# A helical minibinder against a Pseudomonas peptidase A2 domain protein

The target is a peptidase A2 domain-containing protein from Pseudomonas, possibly just one domain of it: MSTKITPKGAPIHFLQEGERLSDTAERTPIIPVIRISILPALPASPNIAVPGTSPLEVTALIDTGAEGVYIDEDFAKRNGFLSEKTMTVYSAAATTTEPVYPALFELPESSSHYRQFAEFTSVPLRKNGRQYDAVLGMQLLSNGVLVMDFDSHTYRFEFTTQANK

The starting binder had 70 residues: SSEADMKRLQKLLIEMGRKLKKVENASDEEQARVAKEALQEIADEMGPEKLPKNLQDAVNNLDKVLVKAQ

Modelled complex:
Amino acid sequence: MSTKITPKGAPIHFLQEGERLSDTAERTPIIPVIRISILPALPASPNIAVPGTSPLEVTALIDTGAEGVYIDEDFAKRNGFLSEKTMTVYSAAATTTEPVYPALFELPESSSHYRQFAEFTSVPLRKNGRQYDAVLGMQLLSNGVLVMDFDSHTYRFEFTTQANK
Amino acid sequence: SSEADMKRLQKLLIEMGRKLKKVENASDEEQARVAKEALQEIADEMGPEKLPKNLQDAVNNLDKVLVKAQ
Repeated sequence: MSTKITPKGAPIHFLQEGERLSDTAERTPIIPVIRISILPALPASPNIAVPGTSPLEVTALIDTGAEGVYIDEDFAKRNGFLSEKTMTVYSAAATTTEPVYPALFELPESSSHYRQFAEFTSVPLRKNGRQYDAVLGMQLLSNGVLVMDFDSHTYRFEFTTQANK
Repeated sequence: SSEADMKRLQKLLIEMGRKLKKVENASDEEQARVAKEALQEIADEMGPEKLPKNLQDAVNNLDKVLVKAQ
């Protein structure tokens, strides 16, 4: 039995060419990502998954410069995500009205495996050349502990159990 | 067509969410009953040829009807 204490939380990886994931921040641009497991949810009862769906693992950007939570529009359409409402999305080129997709998700690389709820706003991540299907902004990140220690090379995120009181 | 069938299925799933909202404070047993009835109604409305296999499996397996957040 190992006597070593393993750091808590899901590892944050760094996205490289060909969607390869690295555990070191050795190459620029430094693009921090996390694996999530996501299920479409019923819009009027968003804490309940769409029946018959199975969890889908995707790479999500960790973005402390964003407030919102986003999902790639084609990924969502292709995988049975449902929407009853929209949100205004502001960009330099245009203001658009985008579907909001409720979803359940968890961090499969965390030992805790707590299933969370969030509303993901549709955006064209893949069409805009991004190599991830989701973005986790401060709306979600503020419900946990984010560690990005470039000195010790420790990069992890975990939701706290206290957020579920 | 297949696109029209998918849109109809999506509409029915959205209605299932509304039915489950009405019983959100009920016991787990009551919520499961409502979910099973709503899913059976979807199966009946779509018909066996147009119901996706994964959804047909969910109709037949109550354990997979209510997957919830914690």

All structures and outcomes here were computed, with binding judged by scoring modelled interfaces rather than by experiment.

## The site

The site consisted mostly of target loops: the stretch from L42 to T53, a patch around L82 and E84, and Y114 and R115 leading into a strand.

Binder helix 1 lay across the first two. Its Q10, L13 and I14 met target L82, R18 formed a salt bridge with E84, and L20 rested against I48. Binder M16, L39 and L55 gathered around target P51, with N54 beside G52. The binder's C-terminal tail made backbone hydrogen bonds to target A49, N47 and R115.

Each round was built on the running best, initially the starting design. Substitutions always refer to the binder.

## Helix 1 and the tail

Round 1 tried M16L + R18K, and predicted binding was much weaker. L16 did not keep methionine's contact with target P51, K18 only grazed E84 where arginine had formed a salt bridge, and the binder adopted a different pose. Both new side chains have less reach, which may have mattered, although their effects could not be separated.

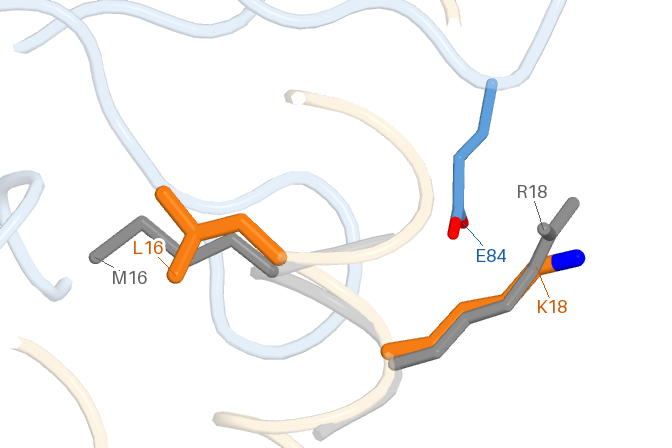
M16L + R18K near target E84, with the old binder laid onto the new pose; old side chains are gray, new ones orange and target residues blue. In every panel, a dashed line is a polar contact in that particular model; the description keeps to bonds found in a majority of the models.

With V67W + K68H in round 2, computed binding was essentially unchanged. V67 had lain against target A49 and shared a backbone hydrogen bond with it, whereas W67 made no lasting contact. K68 had engaged I48 and R115, but H68 merely brushed R115. These losses do not explain the level outcome, and the starting design remained the running best.

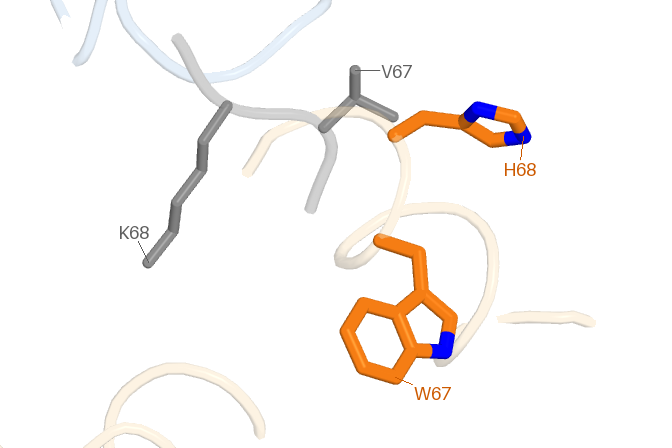
V67W + K68H, with the old binder laid onto the new pose and no target residue near enough to draw.

Round 3, L13Q + Q70K, brought a large predicted loss. The variant could not be placed reliably on the target. L13 had sat against target V50 and L82, greasy neighbours that would poorly compensate a glutamine for leaving water. Q70 had met Y114 and R115, where lysine would bring like charges together. Either could have contributed.

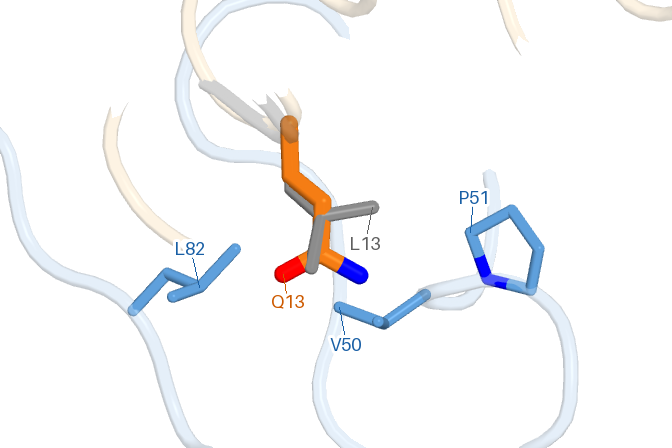
L13Q with target V50, P51 and L82, the variant laid onto the earlier pose.

Round 4 introduced L66E + Q70P, and computed binding fell steeply. Again no dependable pose emerged. Glutamate put a charge where L66 had covered target I48. Proline, which lacks a backbone NH and restricts the chain, may have disturbed the backbone pairing between position 70 and target R115.

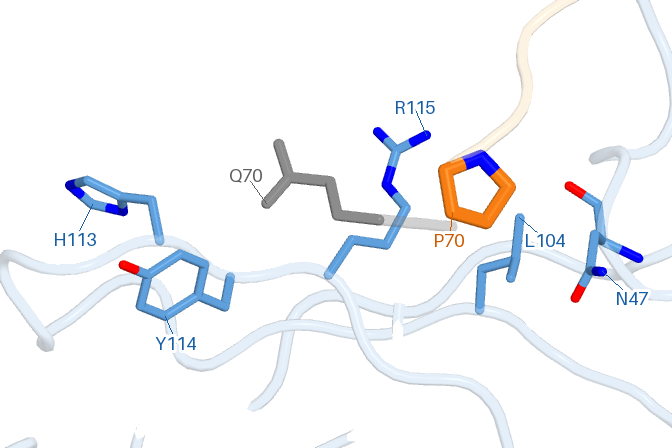
Q70P with target N47, L104, H113, Y114 and R115.

In round 5, I14F + A69G was far inferior by the score. I14 had fitted among target P43, L82 and E84, while A69 had touched N47 and hydrogen-bonded to its backbone. Perhaps the ring was too bulky or glycine left the tail too flexible, but the placement was too uncertain to tell.

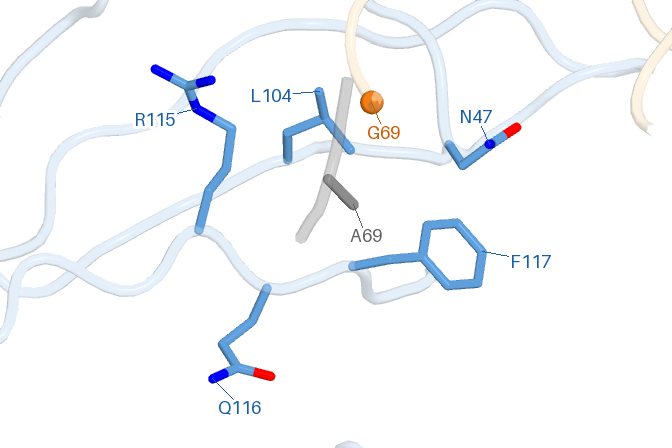
A69G with target N47, L104, R115, Q116 and F117, the variant laid onto the earlier pose.

Round 6 made V65I + V67I, and predicted binding weakened sharply. V65 had only skimmed target P51, while V67 had paired with A49. Neither isoleucine stayed in touch with the target, and binder A69 lost its packing against N47. Since W67 had also lost A49 without a penalty, that loss alone is an incomplete explanation.

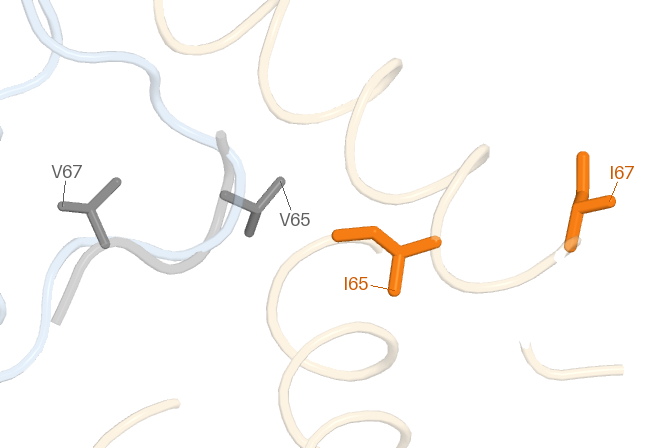
V65I + V67I, with the old binder laid onto the new pose and no target residue close enough to show.

## Helix 3, the tail's tip and the I48 patch

Round 7 tested N54Y + Q70N, and predicted binding was stronger. N54 had hydrogen-bonded to the backbone of target G52. Tyrosine gave up that bond but lay over both G52 and T53, plausibly because glycine leaves flat backbone exposed to a ring. N70 kept the Y114 contact and the backbone pairing with R115. It also nestled against R115, reached that residue's backbone with its shorter side chain, and made a backbone hydrogen bond to Q162. Elsewhere, binder R18 picked up target A44. Both substitutions entered the running best, with the credit undivided.

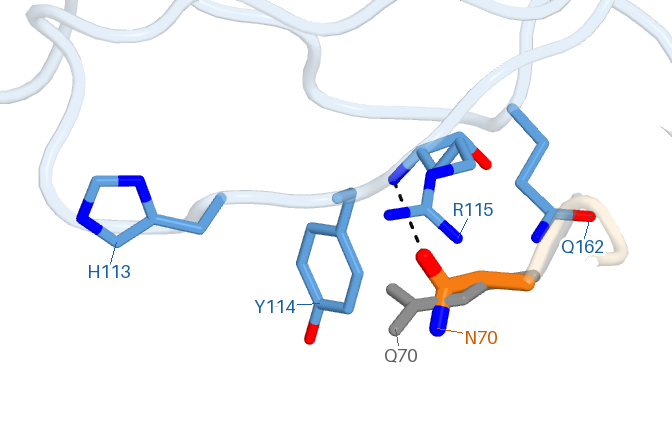
Q70N with target H113, Y114, R115 and Q162.

L20N + K21A followed in round 8 and gave a large predicted loss. L20 had leaned on target I48, and K21 had made a backbone hydrogen bond to S45. Their replacements made only glancing contact with that loop, and the new R18–A44 contact and N70 side-chain bond disappeared. A small polar residue is probably a poor cover for isoleucine.

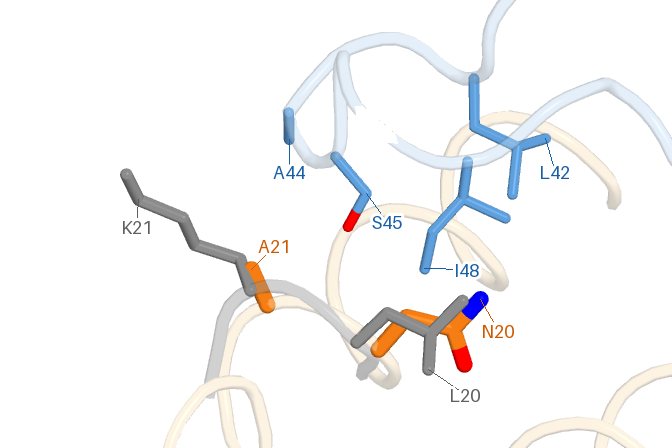
L20N + K21A with target L42, A44, S45 and I48.

Round 9 changed the same positions with L20H + K21H, and computed binding went far down. The modelling settled on no trustworthy arrangement. Histidine is flatter and more polar than leucine and may have matched target I48 badly, though the change beside S45 could also have been responsible.

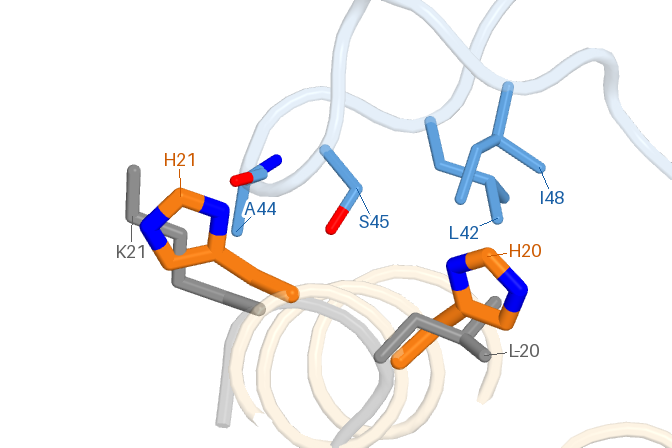
L20H + K21H with target L42, A44, S45 and I48, the variant laid onto the earlier pose.

For L20F + L55I in round 10, predicted binding was much weaker. F20 still met target I48, but binder L66 no longer did, and the K21–S45 bond was gone. I55 hardly reached P51, which leucine had contacted. Hydrophobicity alone was apparently insufficient: the ring may have crowded its neighbours, and isoleucine carries its bulk nearer the backbone.

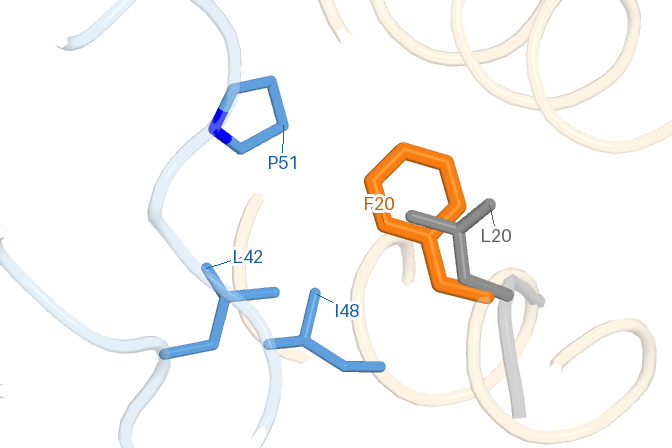
L20F with target L42, I48 and P51, the old binder laid onto the new pose.

Round 11, L66E + N70Q, proved far inferior by the score. E66 left target I48, Q70 left Y114 and R115, and binder V67 came away from A49, so much of the tail had disengaged. Glutamine at 70 had held on in the starting design, making the charge at 66 the likelier culprit, consistent with round 4.

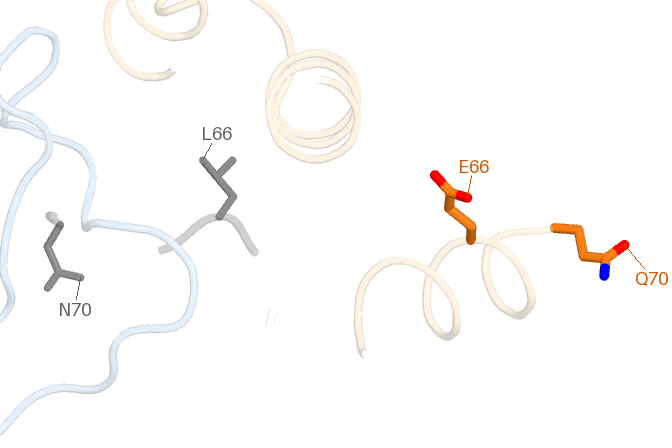
L66E + N70Q, with the old binder laid onto the new pose and no target residue within drawing range.

## The G52 loop and the interface margins

Round 12 combined Y54T + A69H, and computed binding went down. T54 restored the hydrogen bond to target G52 but gave up T53, and binder A58 lost P51. H69 kept the backbone bond to N47, reached target L39 and L104, and hydrogen-bonded to R115, while binder N70 lost Y114. The new contacts evidently did not offset the costs, which may have included removing the ring at 54.

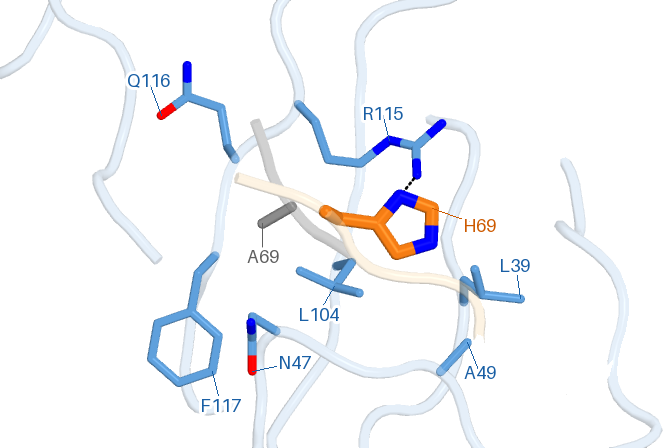
A69H with target L39, N47, A49, L104, R115, Q116 and F117.

Round 13 tried L9V + A32K and produced a predicted gain. These positions, in helices 1 and 2, had no persistent target contact before or after, so direct contacts do not account for the result. An effect on how the binder's helices sit together is possible but unproven. Both substitutions were carried into the running best.

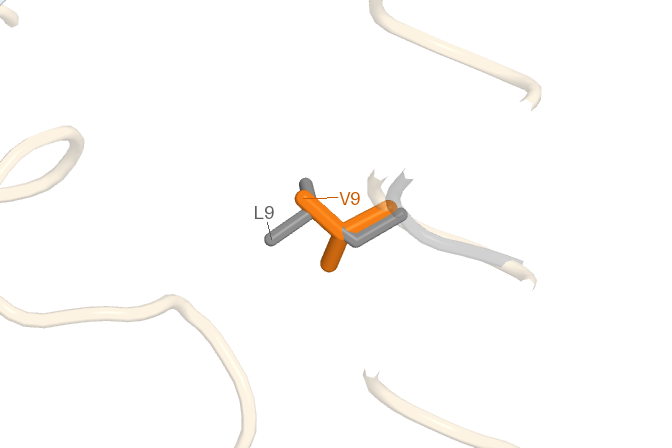
L9V, with no target residue near enough to draw.

After K21R + Y54F in round 14, predicted binding stayed about level. R21 kept the backbone bond to target S45 and added a hydrogen bond to the backbone of A44. F54 covered G52 and T53 but not V50, which Y54 also touched by this stage. Unless the two changes offset each other, the tyrosine hydroxyl mattered little. The running best stood.

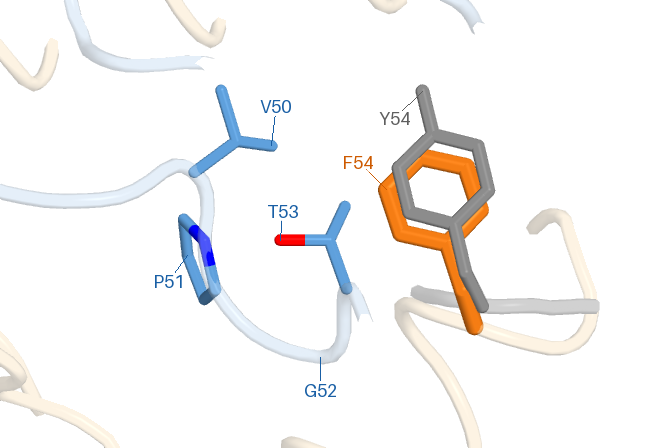
Y54F with target V50, P51, G52 and T53.

Round 15 paired V65I + N70Q, and predicted binding was weaker. V65 now rested against target P51, but I65 scarcely reached it. Q70 retained the backbone pairing with R115 and bonded to Q162, yet lacked asparagine's side-chain hydrogen bond and its packing with Y114 and R115. Each substitution had appeared in an earlier losing pair, and neither was tested alone.

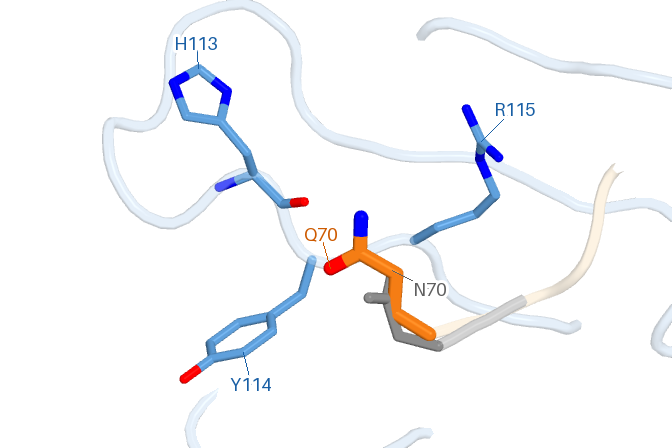
N70Q with target H113, Y114 and R115.

In round 16, L20F + Y54W gave a large predicted loss. Both rings spread further across the target, F20 adding L42 and P51, and W54 adding G80. However, binder L55 and A58 lost P51, and L66 lost I48, as it had with F20 in round 10. The extra bulk may have displaced neighbours that were already well seated.

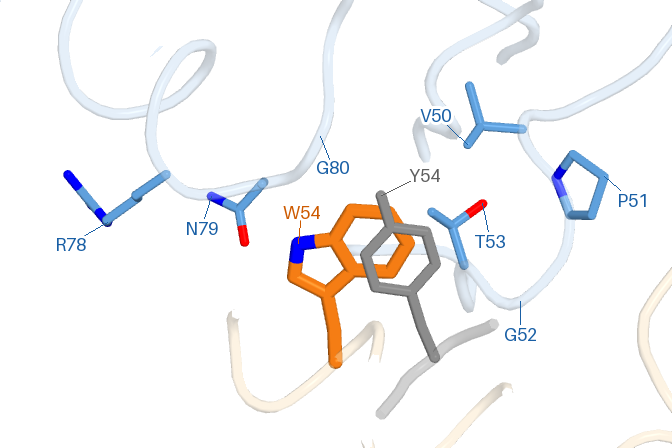
Y54W with target V50, P51, G52, T53, R78, N79 and G80.

## What this target wants from a binder

The overall best came from round 13 and carried L9V + A32K + N54Y + Q70N. Its modelled interface was confident, and its predicted binding was far stronger than the starting design's.

Its sequence was: SSEADMKRVQKLLIEMGRKLKKVENASDEEQKRVAKEALQEIADEMGPEKLPKYLQDAVNNLDKVLVKAN

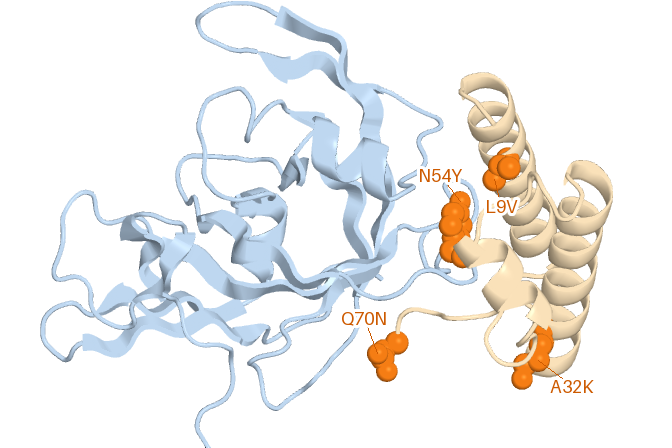
The final complex, with the target pale blue, the binder pale orange and side chains that differ from the start as orange spheres.

Because substitutions always came in pairs, single-position preferences remain inferences. The predictions favor aliphatic side chains against the target's hydrophobic loop residues: binder L20 and L66 at I48, L13 at V50 and L82, I14 at P43, and M16, L55, A58 and V65 around P51. They favor tyrosine, or perhaps phenylalanine, at binder position 54 over target G52 and T53, and arginine at 18 opposite E84. Lysine and arginine both appeared acceptable at 21, whose backbone bonded to target S45.

In the tail, the predictions favor backbone pairing of binder V67, A69 and N70 with target A49, N47 and R115, with asparagine supplying an extra side-chain bond. Away from the interface, V9 and K32 were favored together for reasons that remained unclear.

The substitutions to avoid, judging by the pairs they appeared in, are polar or charged residues at binder positions 13, 20 and 66, phenylalanine at 14 or 20, isoleucine at 55 or 65, and glycine at 69 or proline at 70. Larger side chains that gained contacts while their neighbours lost them did not improve predicted binding.